# Minibinder variants against a Paenibacillus PilZ domain-containing protein

Target, a PilZ domain-containing protein from Paenibacillus: MLQERQHQITVSIRVMKIGELNIHGKSHSVTPLELLPSGLVFLCPWEIPIHTNVILGYEIDDNVDHILLSGRIESRGLFYGRQLYHTEFYTDGDKKTRIVGMLNRMMFGHNDSNKISLYN

Starting binder: MSKKSLKEEEKLKEEQRKIRKKTIAEFEKETGLDYKDIANRALKGEKTDDKKIKEALEIAKLLYQIFIN

All structures and mutation effects were inferred from computational predictions, not measured.

## The binder's third helix and its neighbors

The first candidate, Phe27Met/Leu63Trp, replaced binder residues that rested against target Leu21 and Ile18, respectively. Predicted affinity showed a large decline from the starting baseline. The binder could not be placed reliably. Tryptophan may have crowded the interface, or the phenylalanine ring may have been missed.

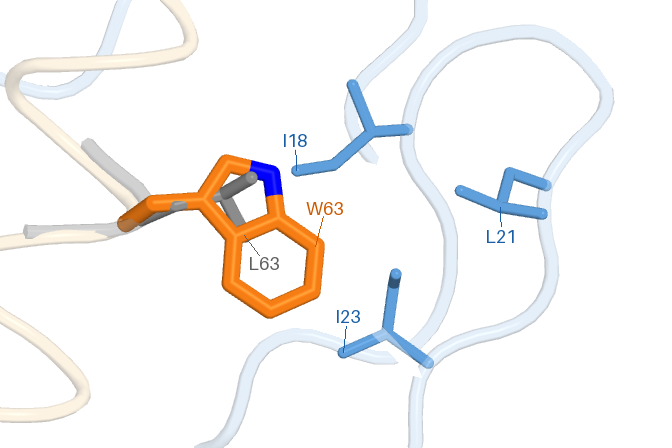
Leu63Trp near target Ile18, Leu21 and Ile23, with the old side chain gray, the new one orange and target residues blue. Throughout, dashed lines are the polar contacts of just the one model drawn; a bond that most other predictions lack is treated as absent in the text.

In Glu58Gly/Gln65Arg, the original glutamate had grazed target Pro49 and Thr52, while the glutamine had lain against target Trp46 and hydrogen-bonded to the Glu47 backbone. As modeled, the pair appeared to impair binding. No dependable complex emerged. Glycine may have loosened the helix, or arginine may have fitted the glutamine's site poorly.

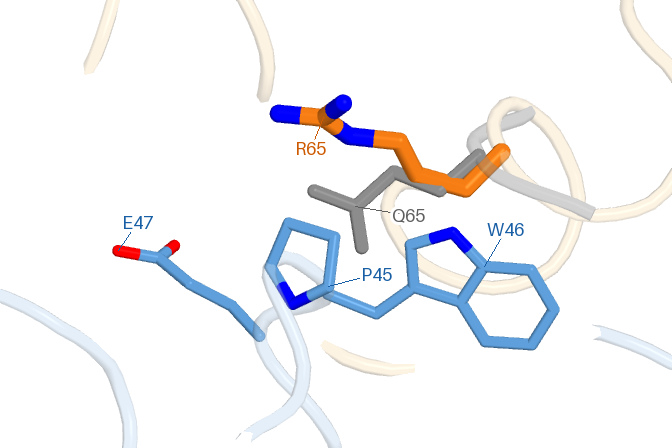
Gln65Arg beside target Pro45, Trp46 and Glu47.

Leu63Tyr changed only the leucine that met target Ile18. Should it be made, the prediction ran, recognition of the target would deteriorate. The binding geometry became uncertain, suggesting that a rigid aromatic ring with a polar tip suited this nonpolar spot less well than leucine.

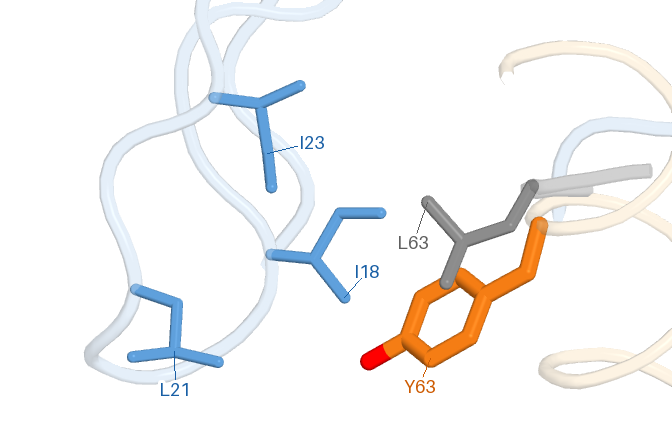
Leu63Tyr with target Ile18, Leu21 and Ile23.

Leu63Met put a flexible side chain at the same contact with target Ile18. With it applied, predicted binding was maintained, and the baseline stayed. Methionine only brushed target Ile18 and Leu21, while binder Ile66 gained contact with target Ile23. A pliable nonpolar chain apparently fitted where tyrosine had not.

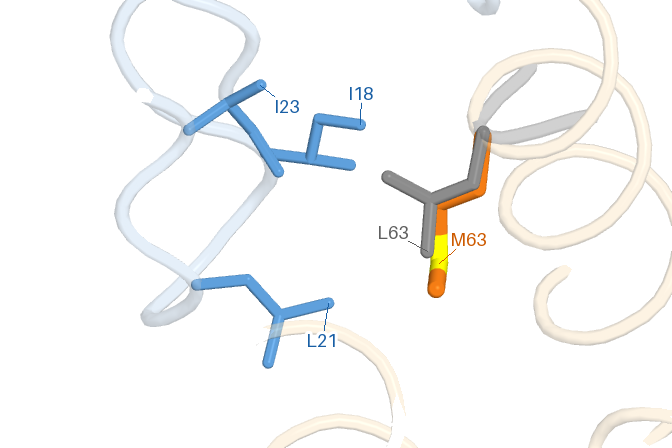
Leu63Met with target Ile18, Leu21 and Ile23.

Thr23Lys/Lys61Gly replaced a threonine touching target Ile23 and a lysine salt-bridged to target Glu47. Computed against the baseline, the outcome was negative for binding. No trustworthy placement resulted. Glycine could not supply the salt bridge, and a long, charged lysine may have sat poorly beside the target isoleucine.

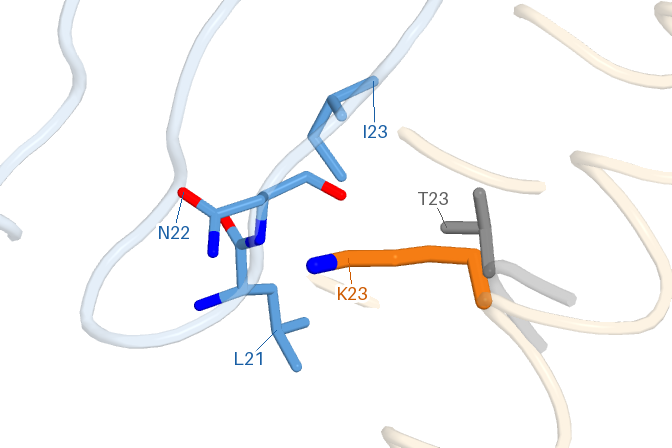
Thr23Lys laid onto the earlier pose, near target Leu21, Asn22 and Ile23.

Asn69Arg altered the binder's last residue, whose backbone had hydrogen-bonded to target Lys26. It yielded a binder predicted to be equivalent to the baseline and was not kept. Arginine made only glancing contact with that lysine, so the hydrogen bond seemed dispensable.

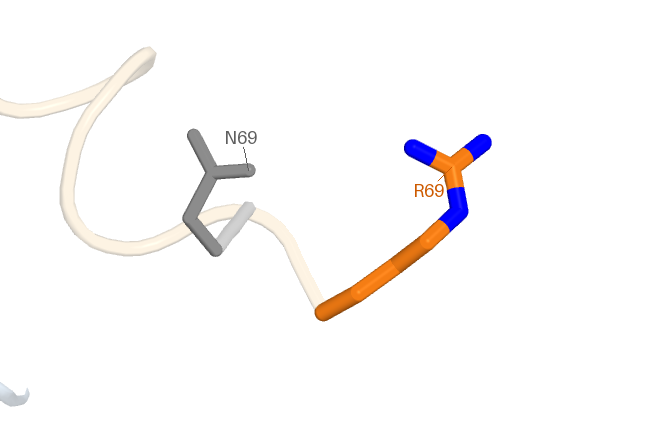
Asn69Arg with the old binder laid onto the new pose and no target residue close enough to draw.

Leu62Glu/Leu63Met changed two leucines touching target Ile18, the first of which also met target Trp46 and Ile48. Expected affinity fell far below the baseline, and the complex was left unresolved. Because Leu63Met alone had been neutral, the likely cause was the charge of Glu62 among hydrophobic side chains.

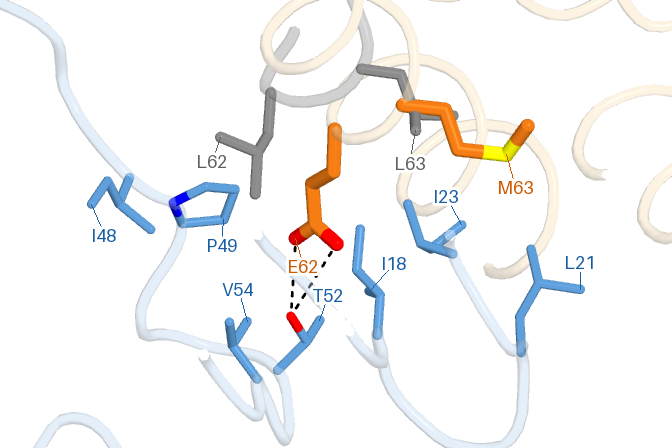
Leu62Glu/Leu63Met amid target residues including Ile18, Leu21 and Ile48.

## Around target His24 and Trp46

Ile19Ala shortened a residue in the binder's first helix that leaned on target His24. The modeled mutation appeared to enhance binding, and it entered the baseline. Alanine still touched the histidine. A smaller side chain may have let the helix settle more comfortably, though the contacts alone did not explain the gain.

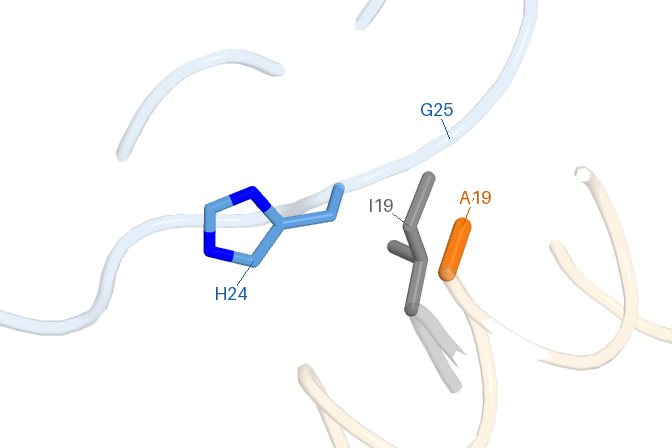
Ile19Ala beside target His24 and Gly25.

Leu62Pro/Ile66Glu replaced the leucine now nestled among target Ile18, Trp46, Ile48 and Pro49, and the isoleucine against target Val15 and Trp46. Were both made, recognition was predicted to deteriorate sharply. The binder found no convincing position. Proline probably disturbed the helix, while glutamate brought charge to a nonpolar surface.

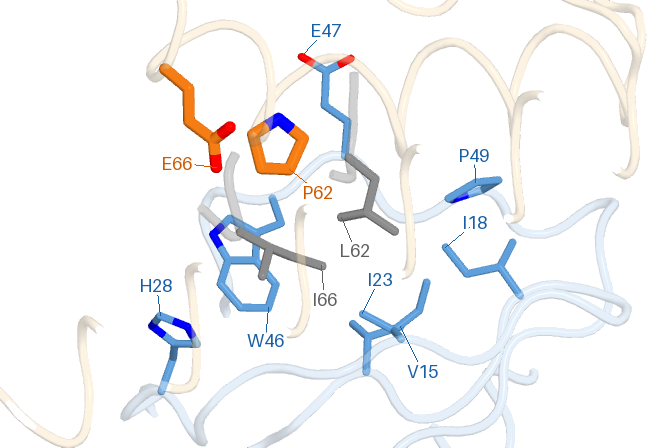
Leu62Pro/Ile66Glu laid onto the earlier pose, near target residues including Val15, Ile18 and Trp46.

Gln65Leu/Asn69Asp exchanged the glutamine that engaged target Trp46 and the Glu47 backbone, and the asparagine whose backbone bonded to target Lys26. With both applied, predicted binding was reduced. Leu65 still met the tryptophan, and Asp69 formed a salt bridge with the lysine. That new pairing may not have repaid the lost hydrogen bonds, particularly the glutamine's.

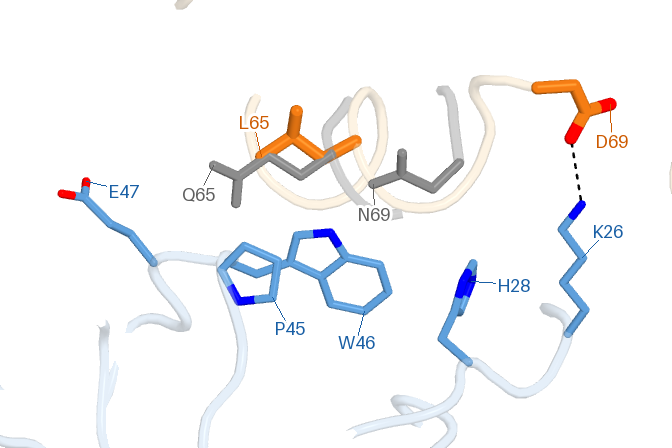
Gln65Leu/Asn69Asp with target residues including Lys26, Trp46 and Glu47.

## The hydrophobic surface at target Leu21 and Val15

Before Glu30Ile/Leu63Ile, the baseline's glutamate only skimmed target Leu21, and its leucine lay against target Ile23. The computed outcome was positive for binding, and both mutations were carried forward. Ile30 settled against target Leu21, while Ile63 lightly touched target Leu21 and Ile23. Binder Glu26 and Leu62 gained contact with target His24 and Val15, respectively, and binder Gln65 added a hydrogen bond to target Glu47, while Asn69 lost its bond to target Lys26. Better nonpolar coverage of target Leu21 was a plausible reason, but neither mutation was tested alone.

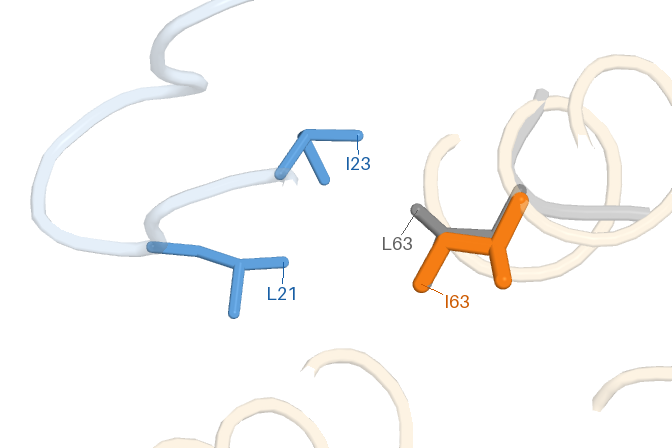
Leu63Ile beside target Leu21 and Ile23.

Leu62Lys/Ile66Glu changed two residues that shared target Val15 and Trp46, with the leucine also reaching target Ile18 and Ile48. The pair yielded a far looser predicted binder. No credible arrangement was found, consistent with this hydrophobic patch being a costly place to bury charges.

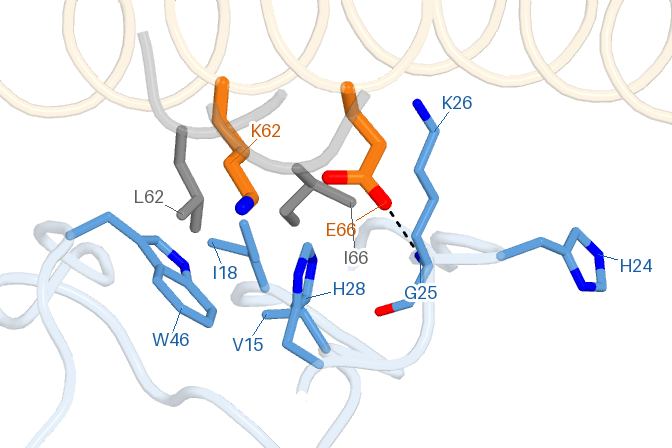
Leu62Lys/Ile66Glu among target residues including Val15, Ile18 and Trp46.

## Along the target loop from Glu20 to Lys26

Glu26Asn/Glu58Met replaced one glutamate that touched and hydrogen-bonded to target His24 and another that grazed target Pro49. Predicted affinity declined from the baseline. Asn26 met target Leu21 instead, Met58 rested on the proline, and binder Gln16 bonded to the target Lys26 backbone. However, binder Thr23 and Gln65 each lost a hydrogen bond, and Leu62 left target Val15. A weaker hold on the histidine may have contributed.

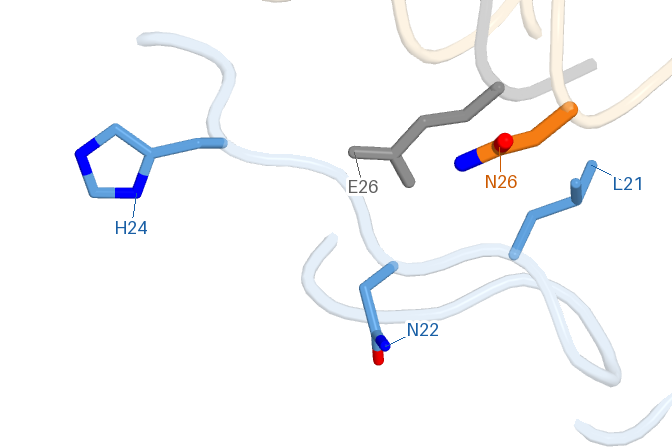
Glu26Asn near target Leu21, Asn22 and His24.

Thr23Ala trimmed the threonine that contacted target Ile23 and hydrogen-bonded to the His24 backbone. In the model, it appeared to impair binding. The binder shifted, leaving Ala23 just within reach of target Leu21. Binder Ala19 and Lys22 left target His24, and Glu26 traded its bond to that histidine for one to the target Glu20 backbone. The threonine's hydroxyl probably helped align the helix.

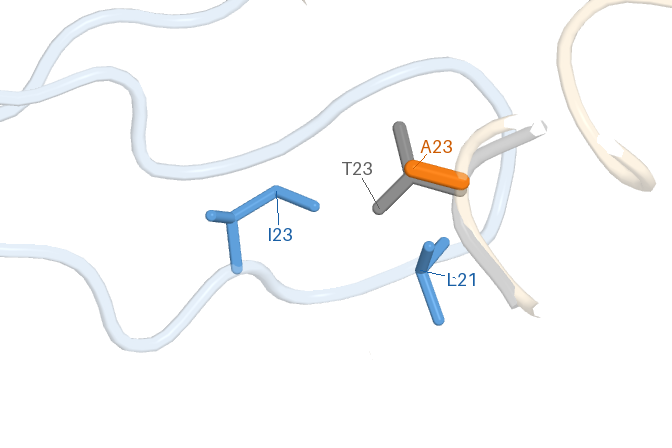
Thr23Ala near target Leu21 and Ile23, with the old binder laid onto the new pose.

Ile24Val/Glu26Asp shortened an isoleucine with no consistent target contact and the glutamate bonded to target His24. Should both be made, recognition was expected to continue unaltered, so the baseline stayed. Asp26 kept the hydrogen bond without the close packing, and binder Gln16 gained a bond to the target Lys26 backbone. The carboxylate seemed to matter more than side-chain length.

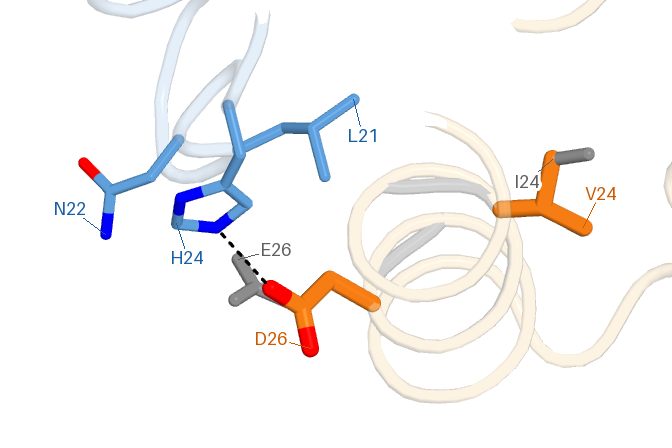
Ile24Val/Glu26Asp with target Leu21, Asn22 and His24.

Lys22Arg exchanged the lysine lying against target His24 for another positive residue. With it applied, modeled binding was reduced. The binder moved, bringing Arg22 against target Leu21 and binder Glu26 toward target Gly19, Glu20 and Leu21. Binder Ala19 and Thr23 lost their earlier loop contacts. Since charge was conserved, arginine's broader head may have been the difficulty.

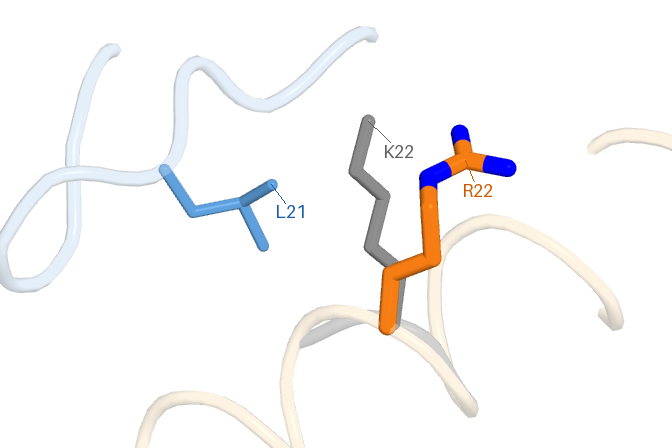
Lys22Arg near target Leu21, with the old binder laid onto the new pose.

Ala19Thr/Ile66Ser changed the alanine at target His24 and the isoleucine at target Val15 and Trp46. The computed comparison came out negative for binding. In a shifted pose, Thr19 met target Ile23 and Ser66 formed a backbone-to-backbone hydrogen bond with target Lys26, while binder Lys22, Thr23 and Glu26 lost interactions with target His24. Either renewed branching at position 19 or lost hydrophobic bulk at 66 could have been responsible.

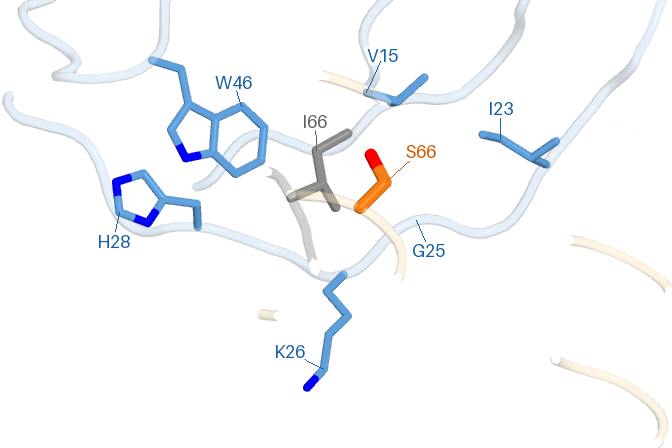
Ile66Ser near target residues including Val15, Lys26 and Trp46.

Phe67Tyr/Ile68Asn replaced a phenylalanine resting on target Gly25 and an isoleucine without a lasting target partner. The pair yielded a tighter predicted binder and became the baseline. Tyr67 hydrogen-bonded to the target His24 backbone, while Asn68 remained unengaged. The added hydroxyl offered a likely explanation, although the two mutations were not separated.

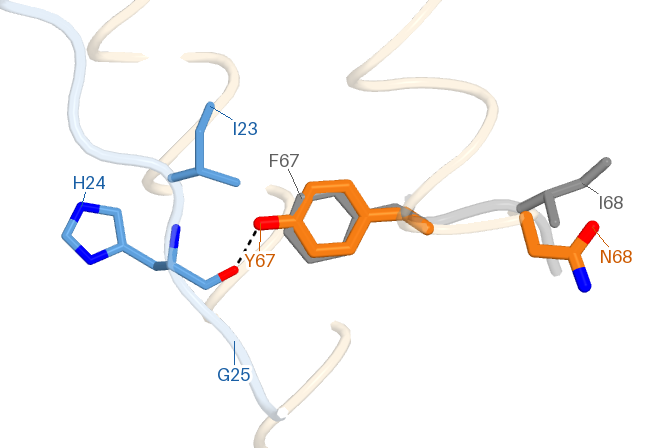
Phe67Tyr/Ile68Asn beside target Ile23, His24 and Gly25.

## The whole interface

The best design carried Ile19Ala/Glu30Ile/Leu63Ile/Phe67Tyr/Ile68Asn. It was predicted to bind far better than the start, with a confidently modeled interface.

Final binder: MSKKSLKEEEKLKEEQRKARKKTIAEFEKITGLDYKDIANRALKGEKTDDKKIKEALEIAKLIYQIYNN

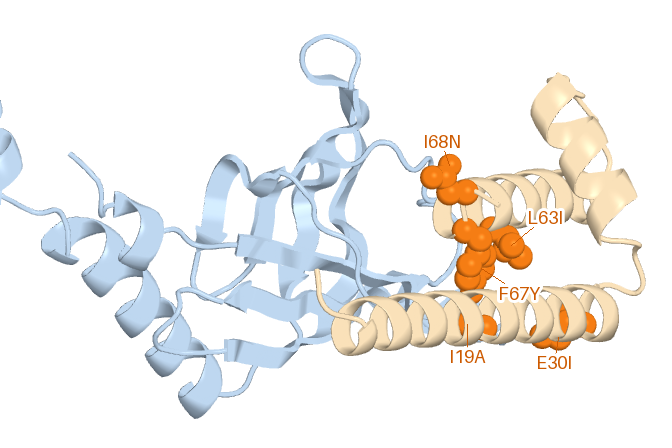
The final complex, with the target pale blue, the binder pale orange and side chains that differ from the start as orange spheres.

On the binder's third helix, the predictions favored hydrophobic Leu62 and Ile66 over the target patch around Val15 and Trp46, with a nonaromatic, nonpolar residue at 63. Binder Ile59 covered target Ile18, while Lys61 and Gln65 supplied a salt bridge and hydrogen bonds to target Glu47.

Around target His24, they favored a small binder residue at 19, lysine at 22, threonine at 23, a carboxylate at 26 and tyrosine at 67, the last tested only alongside Asn68. Nonpolar binder residues Phe27 and Ile30 covered target Leu21.

They disfavored candidates with charge or proline at binder position 62, polar residues at 66 or large aromatics at 63, though much of that evidence came from paired mutations. Even the modest changes Lys22Arg and Thr23Ala displaced the modeled binder, so shape and hydrogen bonding along the target loop appeared worth preserving.